The target is the cell division protein ZapA from an Oscillospiraceae bacterium: MEKNKVKVLINGAEYTLVSAEPAEYVQRVAIRVDRKLSEIKSENPQLTNVMAAMLTAINFSDEYIKLEDSSNNLRKQVAAYAKNESKLSAALDERTLRVKELESQVQELKIELARISGKNTGTGYRK

The starting design is an 82-residue minibinder: SEAVQEMVDIFKELQASPDPVKVFKKYKKILKDLVDEAKGDGDKSKQTFFELKLAVLKEQFAYVMRQWAASGRIPPASAMNS

Structure prediction before any mutation:
């Protein structure tokens, strides 16, 4: 597995990150962190750099938890739809089988009617 | 972010309070209870989240107490004897 050294800039300081991810991805993560940190400091100039960094971590932890909850809710919803689809599929199969049974009965009756009709008419011709 | 604003508001409360030790203990208890609840639930993401909030609270309190020392104010007796 190939690892990259990626130089990133966060809060005016350079860091070298070692990652198996593409350099573009690592830069995207760093830019996102730096942007949020700058926003927090801009809105709250009284914060120390340590406080701002920790609040940045809280922001992303909060976003992660919300996405995790949303993903779990979606997973539950998909499971419920799958269960409902399974029930409907079973009901459709049952009705389809019944239709096939009734169609078979109709076909048997048509054959019997043809037999009776041929019995009555087939004996009448001589040519 | 609402979580960020919550911690900023706590910092403002600590800075404005005549008894920042009382404010600190209030929020410390709330956050410790939330950490314990997350541990009981096995929810490591929430546990980390509340532990981060607790860490921020401790840093905020340390900063406020340094400002009090710099201004010559004396912490309440509860802060000095615990």
């Amino acid at each position: 597995m190939e690892k990259n050294k990626v130089k990133v800039l966060i809060n005016g300081a350079e860091y070298t990150l070692v990652s198996a991810e593409p350099a573009e991805y690592v830069q995207r993560v760093a830019i996102r962190v730096d942007r949020k940190l700058s926003e927090i400091k801009s809105e709250n100039p009284q914060l120390t750099n340590v406080m701002a960094a920790m609040l940045t971590a809280i922001n992303f932890s909060d976003e992660y938890i919300k996405l995790e909850d949303s993903s779990n809710n979606l997973r539950k919803q998909v499971a419920a739809y799958a269960k409902n689809e399974s029930k409907l599929s079973a009901a459709l199969d049952e009705r389809t089988l019944r239709v096939k049974e009734l169609e078979s009965q109709v076909q048997e009756l048509k054959i019997e009617l043809a037999r009776i009709s041929g019995k009555n008419t087939g004996t009448g011709y001589r040519k | 972010s609402e979580a960020v604003q919550e911690m900023v508001d706590i910092f403002k409360e600590l800075q404005a309070s005549p008894d920042p030790v009382k404010v600190f203990k209030k929020y410390k208890k709330i956050l410790k209870d939330l950490v314990d609840e997350a541990k009981g639930d096995g929810d490591k993401s929430k546990q980390t989240f509340f532990e981060l909030k607790l860490a921020v609270l401790k840093e905020q309190f340390a900063y406020v107490m340094r400002q009090w020392a710099a201004s010559g104010r004396i912490p309440p007796a509860s802060a000095m004897n615990s």

The site on ZapA is largely helical, with a hydrophobic stretch formed by Val50, Met51, Met54, Leu55, Ala57 and Ile58. Loop residues Asn44, Gln46, Leu47 and Thr48 lie toward one end, and Asp62, Tyr64, Ile65 and Glu68 toward the other. The binder meets this surface with its first and third helices. All structures and outcomes here are computed, and none has been confirmed by experiment.

What happens when the binder's Lys12 goes to Gln and Leu52 to Phe? Predicted affinity falls. Position 12, in the first helix, only grazes the target's Gln46 either way. In the third helix, Leu52 rests on ZapA's Ala57 and Ile58, and Phe also reaches Met54. The ring may be too bulky, though this mutant cannot separate the edits.

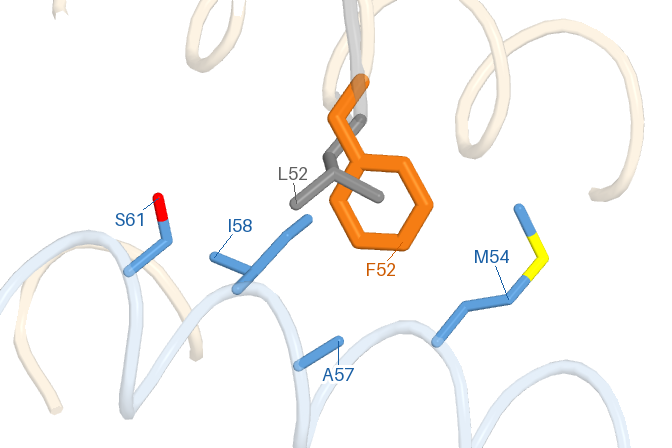
Leu52 to Phe near Met54, Ala57, Ile58 and Ser61, with the old side chain gray, the new one orange and target residues blue. In every panel, a dashed line is a polar contact in that particular model; the description keeps to bonds found in a majority of the models.

How does Lys46 to Arg fare, in the third helix? Predicted affinity holds steady. Arg keeps Lys's contact with the target's Ile65 and adds a salt bridge to Asp69. Exposed charge pairs often earn little, because water already solvates both partners well.

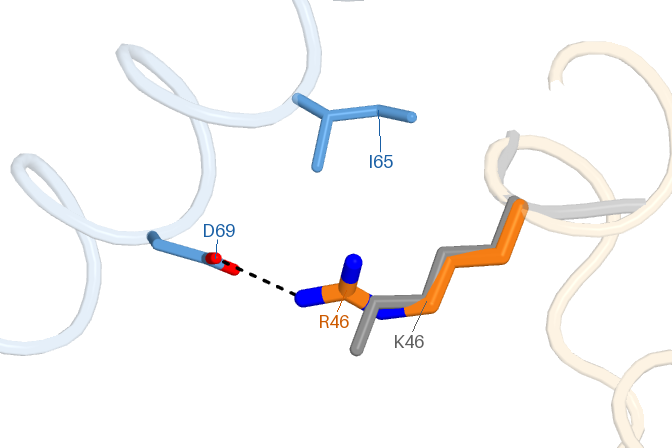
Lys46 to Arg beside the target's Ile65 and Asp69.

What about Ser45 to Gln together with Leu52 to Phe? This mutant is predicted to bind worse. Gln45 preserves Ser's hydrogen bond to ZapA's Glu68 but gives up its contact with Tyr64. Phe52 again extends to Met54, while the binder's Glu59 leaves the target's Val50. Suspicion falls on the recurring Phe, without clearing Gln45.

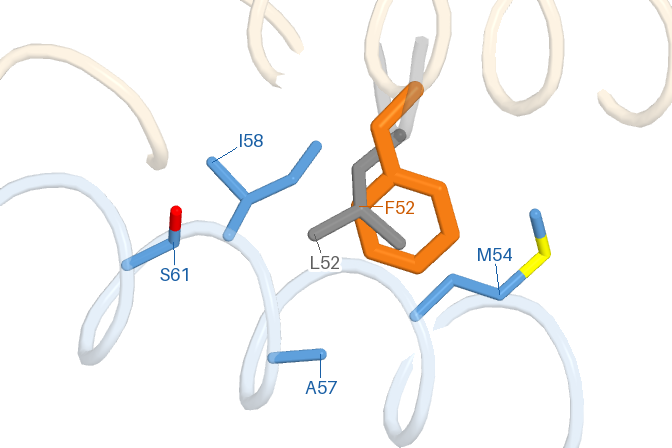
Leu52 to Phe with the target's Met54, Ala57, Ile58 and Ser61.

What comes of pairing Lys46 to Ala with Lys53 to Leu? Predicted affinity falls sharply. These third-helix lysines lie against the target's Ile65 and Ile58, and the mutant has no reliable modelled placement on ZapA. Lysine offers a greasy stem as well as a charge, so either might be missed, but the cause remains open.

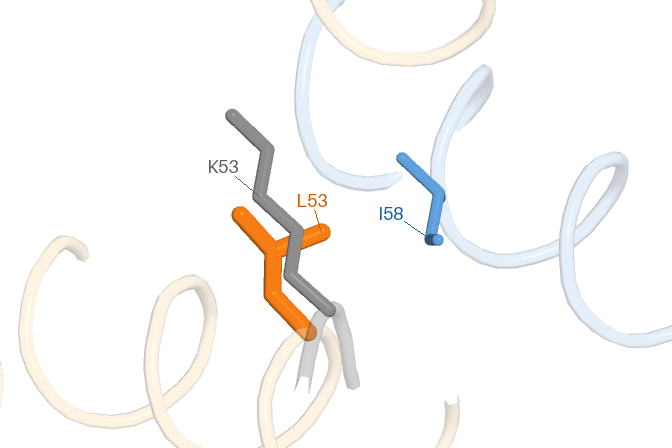
Lys53 to Leu next to the target's Ile58.

What does Phe61 to Tyr do? Predicted affinity is essentially unchanged. Neither ring at this third-helix position makes lasting contact with ZapA, so the added hydroxyl has no evident target partner.

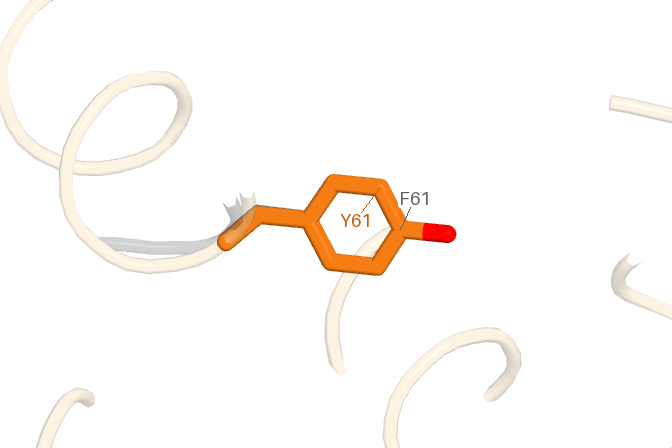
Phe61 to Tyr, with no target residue close enough to draw.

How do Val8 to Thr and Val56 to Leu work together? The mutant is predicted to bind much worse. In the first helix, Thr8 stays against the target's Asn44 and adds a hydrogen bond to it. In the third, Val56 sits on ZapA's Met54 and Ile58, whereas Leu spreads onto Met51 and Leu55 too. The binder's Phe11 also loses the target's Gln46. Leu may be crowding the interface, although Thr8 could share the cost.

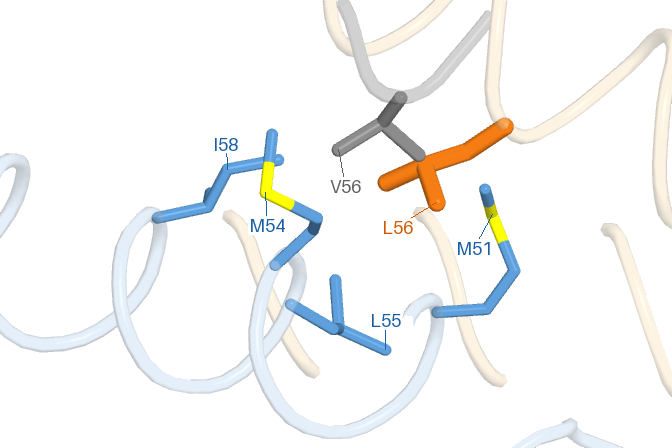
Val56 to Leu among the target's Met51, Met54, Leu55 and Ile58.

And Gln60 to Met, in the third helix? Predicted affinity rises. Gln only brushes the target's Met51, while Met settles against it. A flexible, nonpolar side chain probably suits this greasy patch better than an amide that needs hydrogen-bond partners. With Met60, this mutant becomes the current lead.

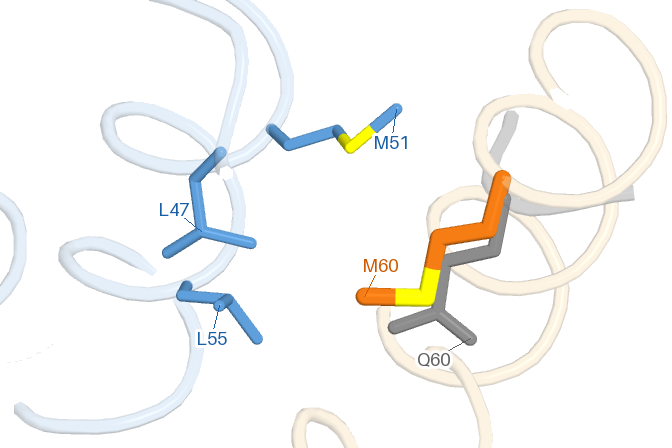
Gln60 to Met near the target's Leu47, Met51 and Leu55.

What follows from Phe49 to Leu plus Ala77 to Gly? Predicted binding stays about level with the current lead. Phe49, in the third helix, covers ZapA's Ser61, Asp62 and Ile65, and Leu retains only Ile65. Position 77 is in a loop with no stable target contact. The ring's extra coverage appears dispensable, at least in this pairing.

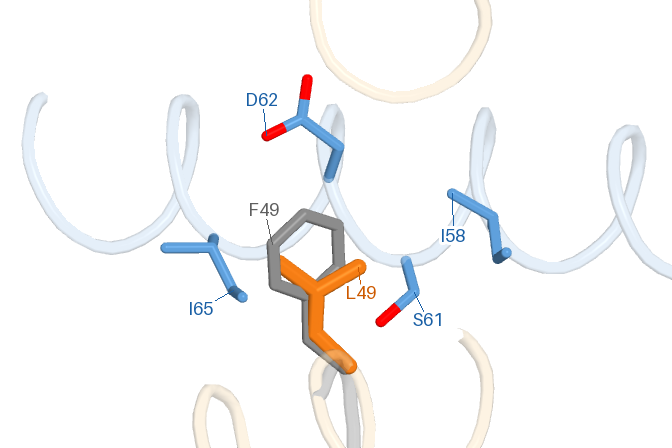
Phe49 to Leu with the target's Ile58, Ser61, Asp62 and Ile65.

What is the effect of Met60 to Trp? The mutant is predicted to bind worse. Trp keeps the target's Met51 and adds Leu47 and Leu55, but the binder's Phe11 loses Met51 and its Val56 loses Leu55. The large, rigid ring seems to win its contacts at its neighbors' expense.

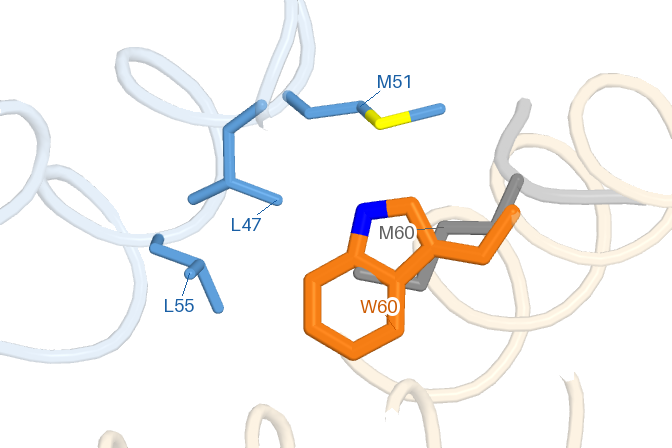
Met60 to Trp against the target's Leu47, Met51 and Leu55.

Where do Phe11 to Trp and Leu52 to Ile take the design? Predicted affinity drops steeply. In the first helix, Phe11 touches ZapA's Gln46, Leu47 and Met51, and Trp lets go of Gln46. Ile52 holds the target's Ile58 but loses Ala57. Both replacements remain hydrophobic, which suggests a problem of shape at one or both positions.

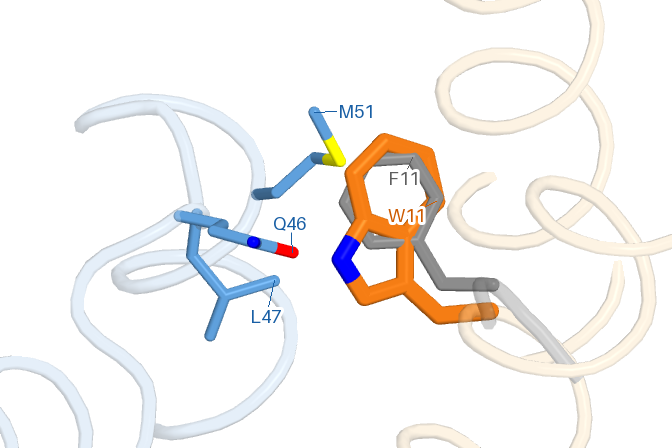
Phe11 to Trp beside the target's Gln46, Leu47 and Met51.

Does Ile74 to Val make a difference? Predicted affinity barely moves. This binder loop position has no persistent contact with ZapA before or after losing a methyl group.

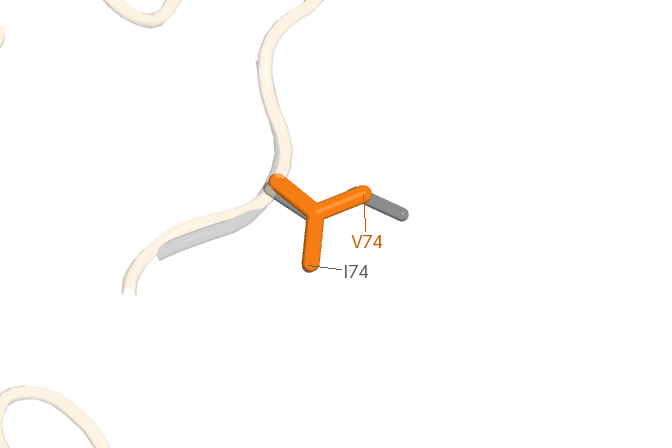
Ile74 to Val, with no target residue within drawing range.

How does Leu52 to Tyr perform? Predicted affinity falls. Like Phe, Tyr adds the target's Met54 to Ala57 and Ile58, while the binder's Val56 slips off Leu55 and its Ser45 off Ile65. This edit stands alone, so it strengthens the inference that an aromatic ring fits here less well than Leu.

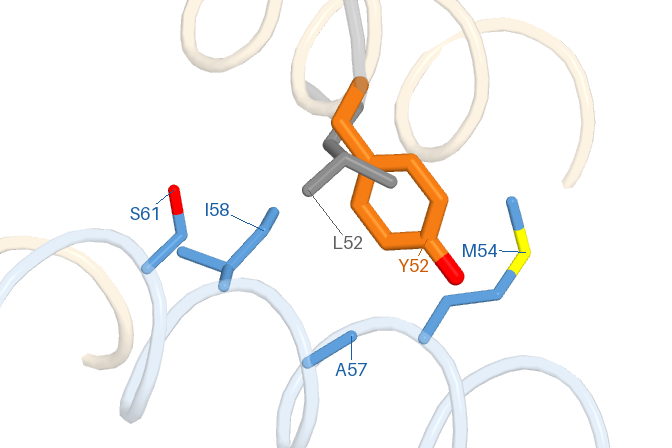
Leu52 to Tyr near the target's Met54, Ala57, Ile58 and Ser61.

What if Lys53 goes to Phe? The mutant is predicted to bind worse. In the current lead, Lys53 only skims the target's Ile58, and Phe makes fuller contact, so packing does not explain the loss. Lysine's charge or flexibility may matter, which would also fit the earlier mutant carrying Leu53.

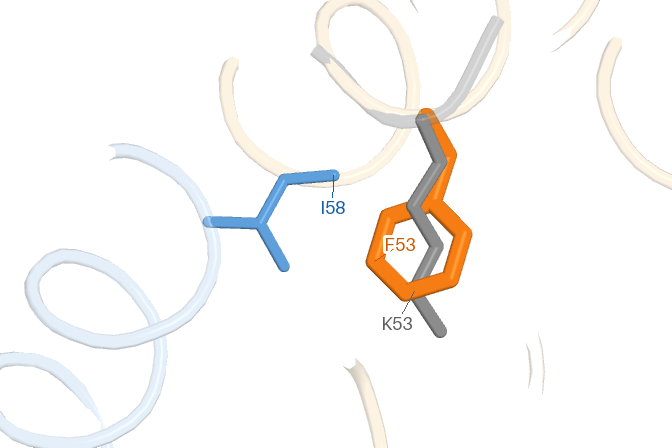
Lys53 to Phe alongside the target's Ile58.

What results from Val4 to Ile with Phe11 to Leu, both in the first helix? Predicted affinity falls a long way. Val4 nestles against ZapA's Ile40, Leu55 and Asn59, and Ile loses Leu55. Leu11 keeps Met51 but no longer reaches Gln46 or Leu47, and the binder's Ala3 parts from the target's Asp62. The helix appears less well seated, though neither edit can be singled out.

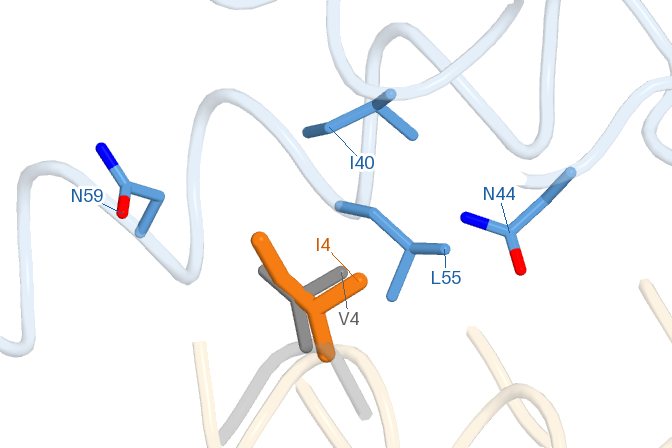
Val4 to Ile with the target's Ile40, Asn44, Leu55 and Asn59.

How about Val56 to Thr and Gln67 to Lys, both in the third helix? This mutant is predicted to bind better. Thr, close to Val in size and branching, stays on the target's Met54 and Ile58 but releases Leu55. Position 67 has no regular target contact as Gln or Lys. The contacts do not explain the gain, and either edit could be responsible. Both join Met60 in the current lead.

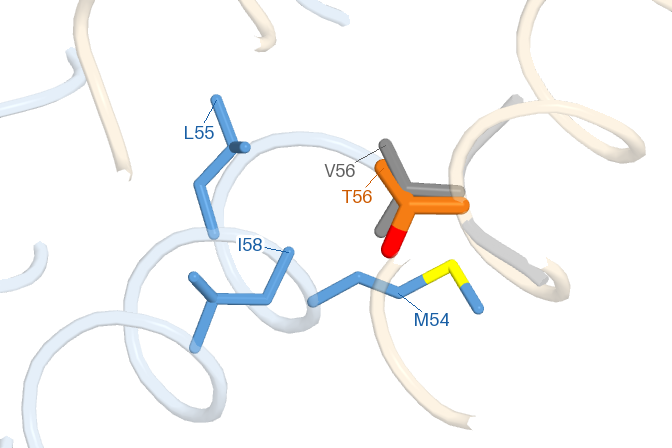
Val56 to Thr near the target's Met54, Leu55 and Ile58.

What do Leu52 to Met and Glu59 to Trp bring? Predicted affinity falls relative to the current lead. Met52 touches ZapA's Ala57 and Ile58 just as Leu does, and Trp59, further along the third helix, inherits Glu's contacts with Val50 and Met54. Unchanged partners leave the loss unexplained.

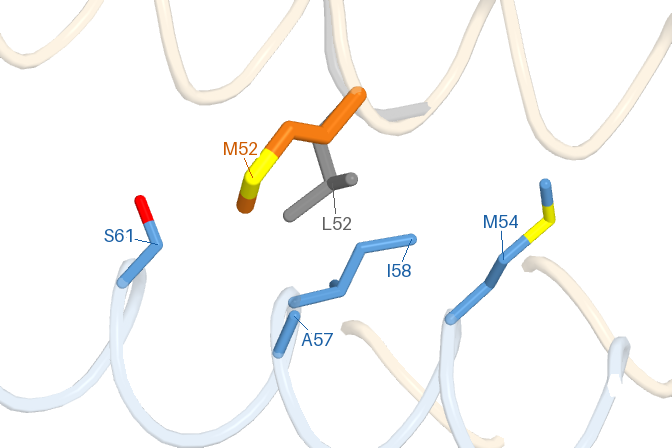
Leu52 to Met with the target's Met54, Ala57, Ile58 and Ser61.

What happens with Pro18 to Asp and Lys28 to Arg? The mutant is predicted to bind about as well as the current lead. These binder positions, in a loop and the second helix respectively, form no consistent contact with ZapA in either version.

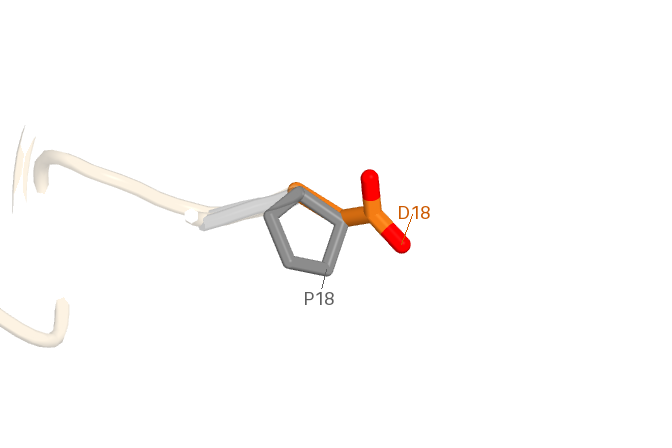
Pro18 to Asp, with no target residue near enough to show.

And what of Lys46 to Arg combined with Ser71 to Ala? Predicted affinity stays much the same. Arg46 firms up Lys's now glancing contact with the target's Ile65 and again pairs with Asp69. Position 71, in the third helix, does not engage ZapA. As before, the salt bridge brings no clear benefit.

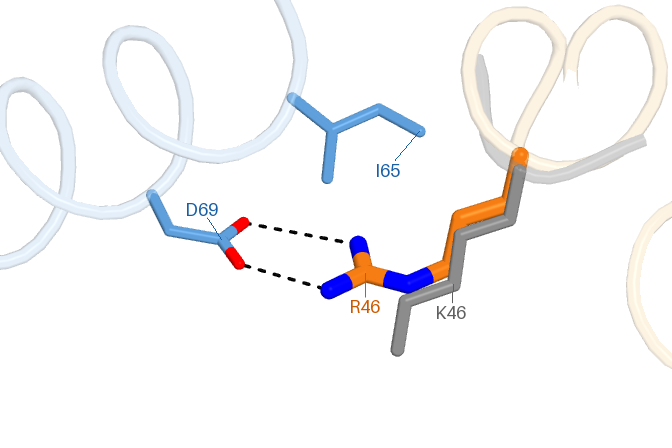
Lys46 to Arg near the target's Ile65 and Asp69.

The best design overall carries Val56 to Thr, Gln60 to Met and Gln67 to Lys. It is predicted to bind far better than the start, with a confidently modelled interface: SEAVQEMVDIFKELQASPDPVKVFKKYKKILKDLVDEAKGDGDKSKQTFFELKLATLKEMFAYVMRKWAASGRIPPASAMNS

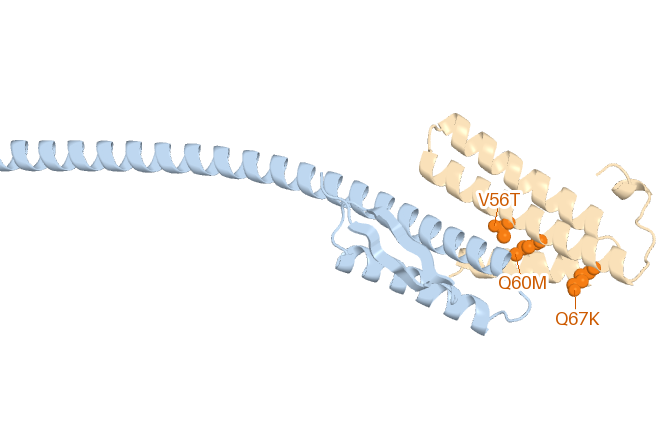
The final complex, with ZapA pale blue, the binder pale orange and side chains that differ from the start as orange spheres.

The predictions favor a close fit to ZapA's hydrophobic stretch. In the binder's third helix, that means Leu52 on the target's Ala57 and Ile58, a compact residue such as Thr56 on Met54 and Ile58, and flexible, nonpolar Met60 on Met51 and Leu55. In the first helix, they favor keeping Val4 against Ile40, Leu55 and Asn59, Val8 against Asn44, and Phe11 against Gln46, Leu47 and Met51, although these were only changed in paired edits. The binder's Lys53 is also worth keeping, while position 46 accepts Lys or Arg and position 49 appears to accept Phe or Leu.

What the predictions discourage is bulk for its own sake. Tyr52, Phe53 and Trp60 each touch more of the target, yet each lowers predicted affinity. An added salt bridge to Asp69 and edits confined to positions off the interface leave it about where it was.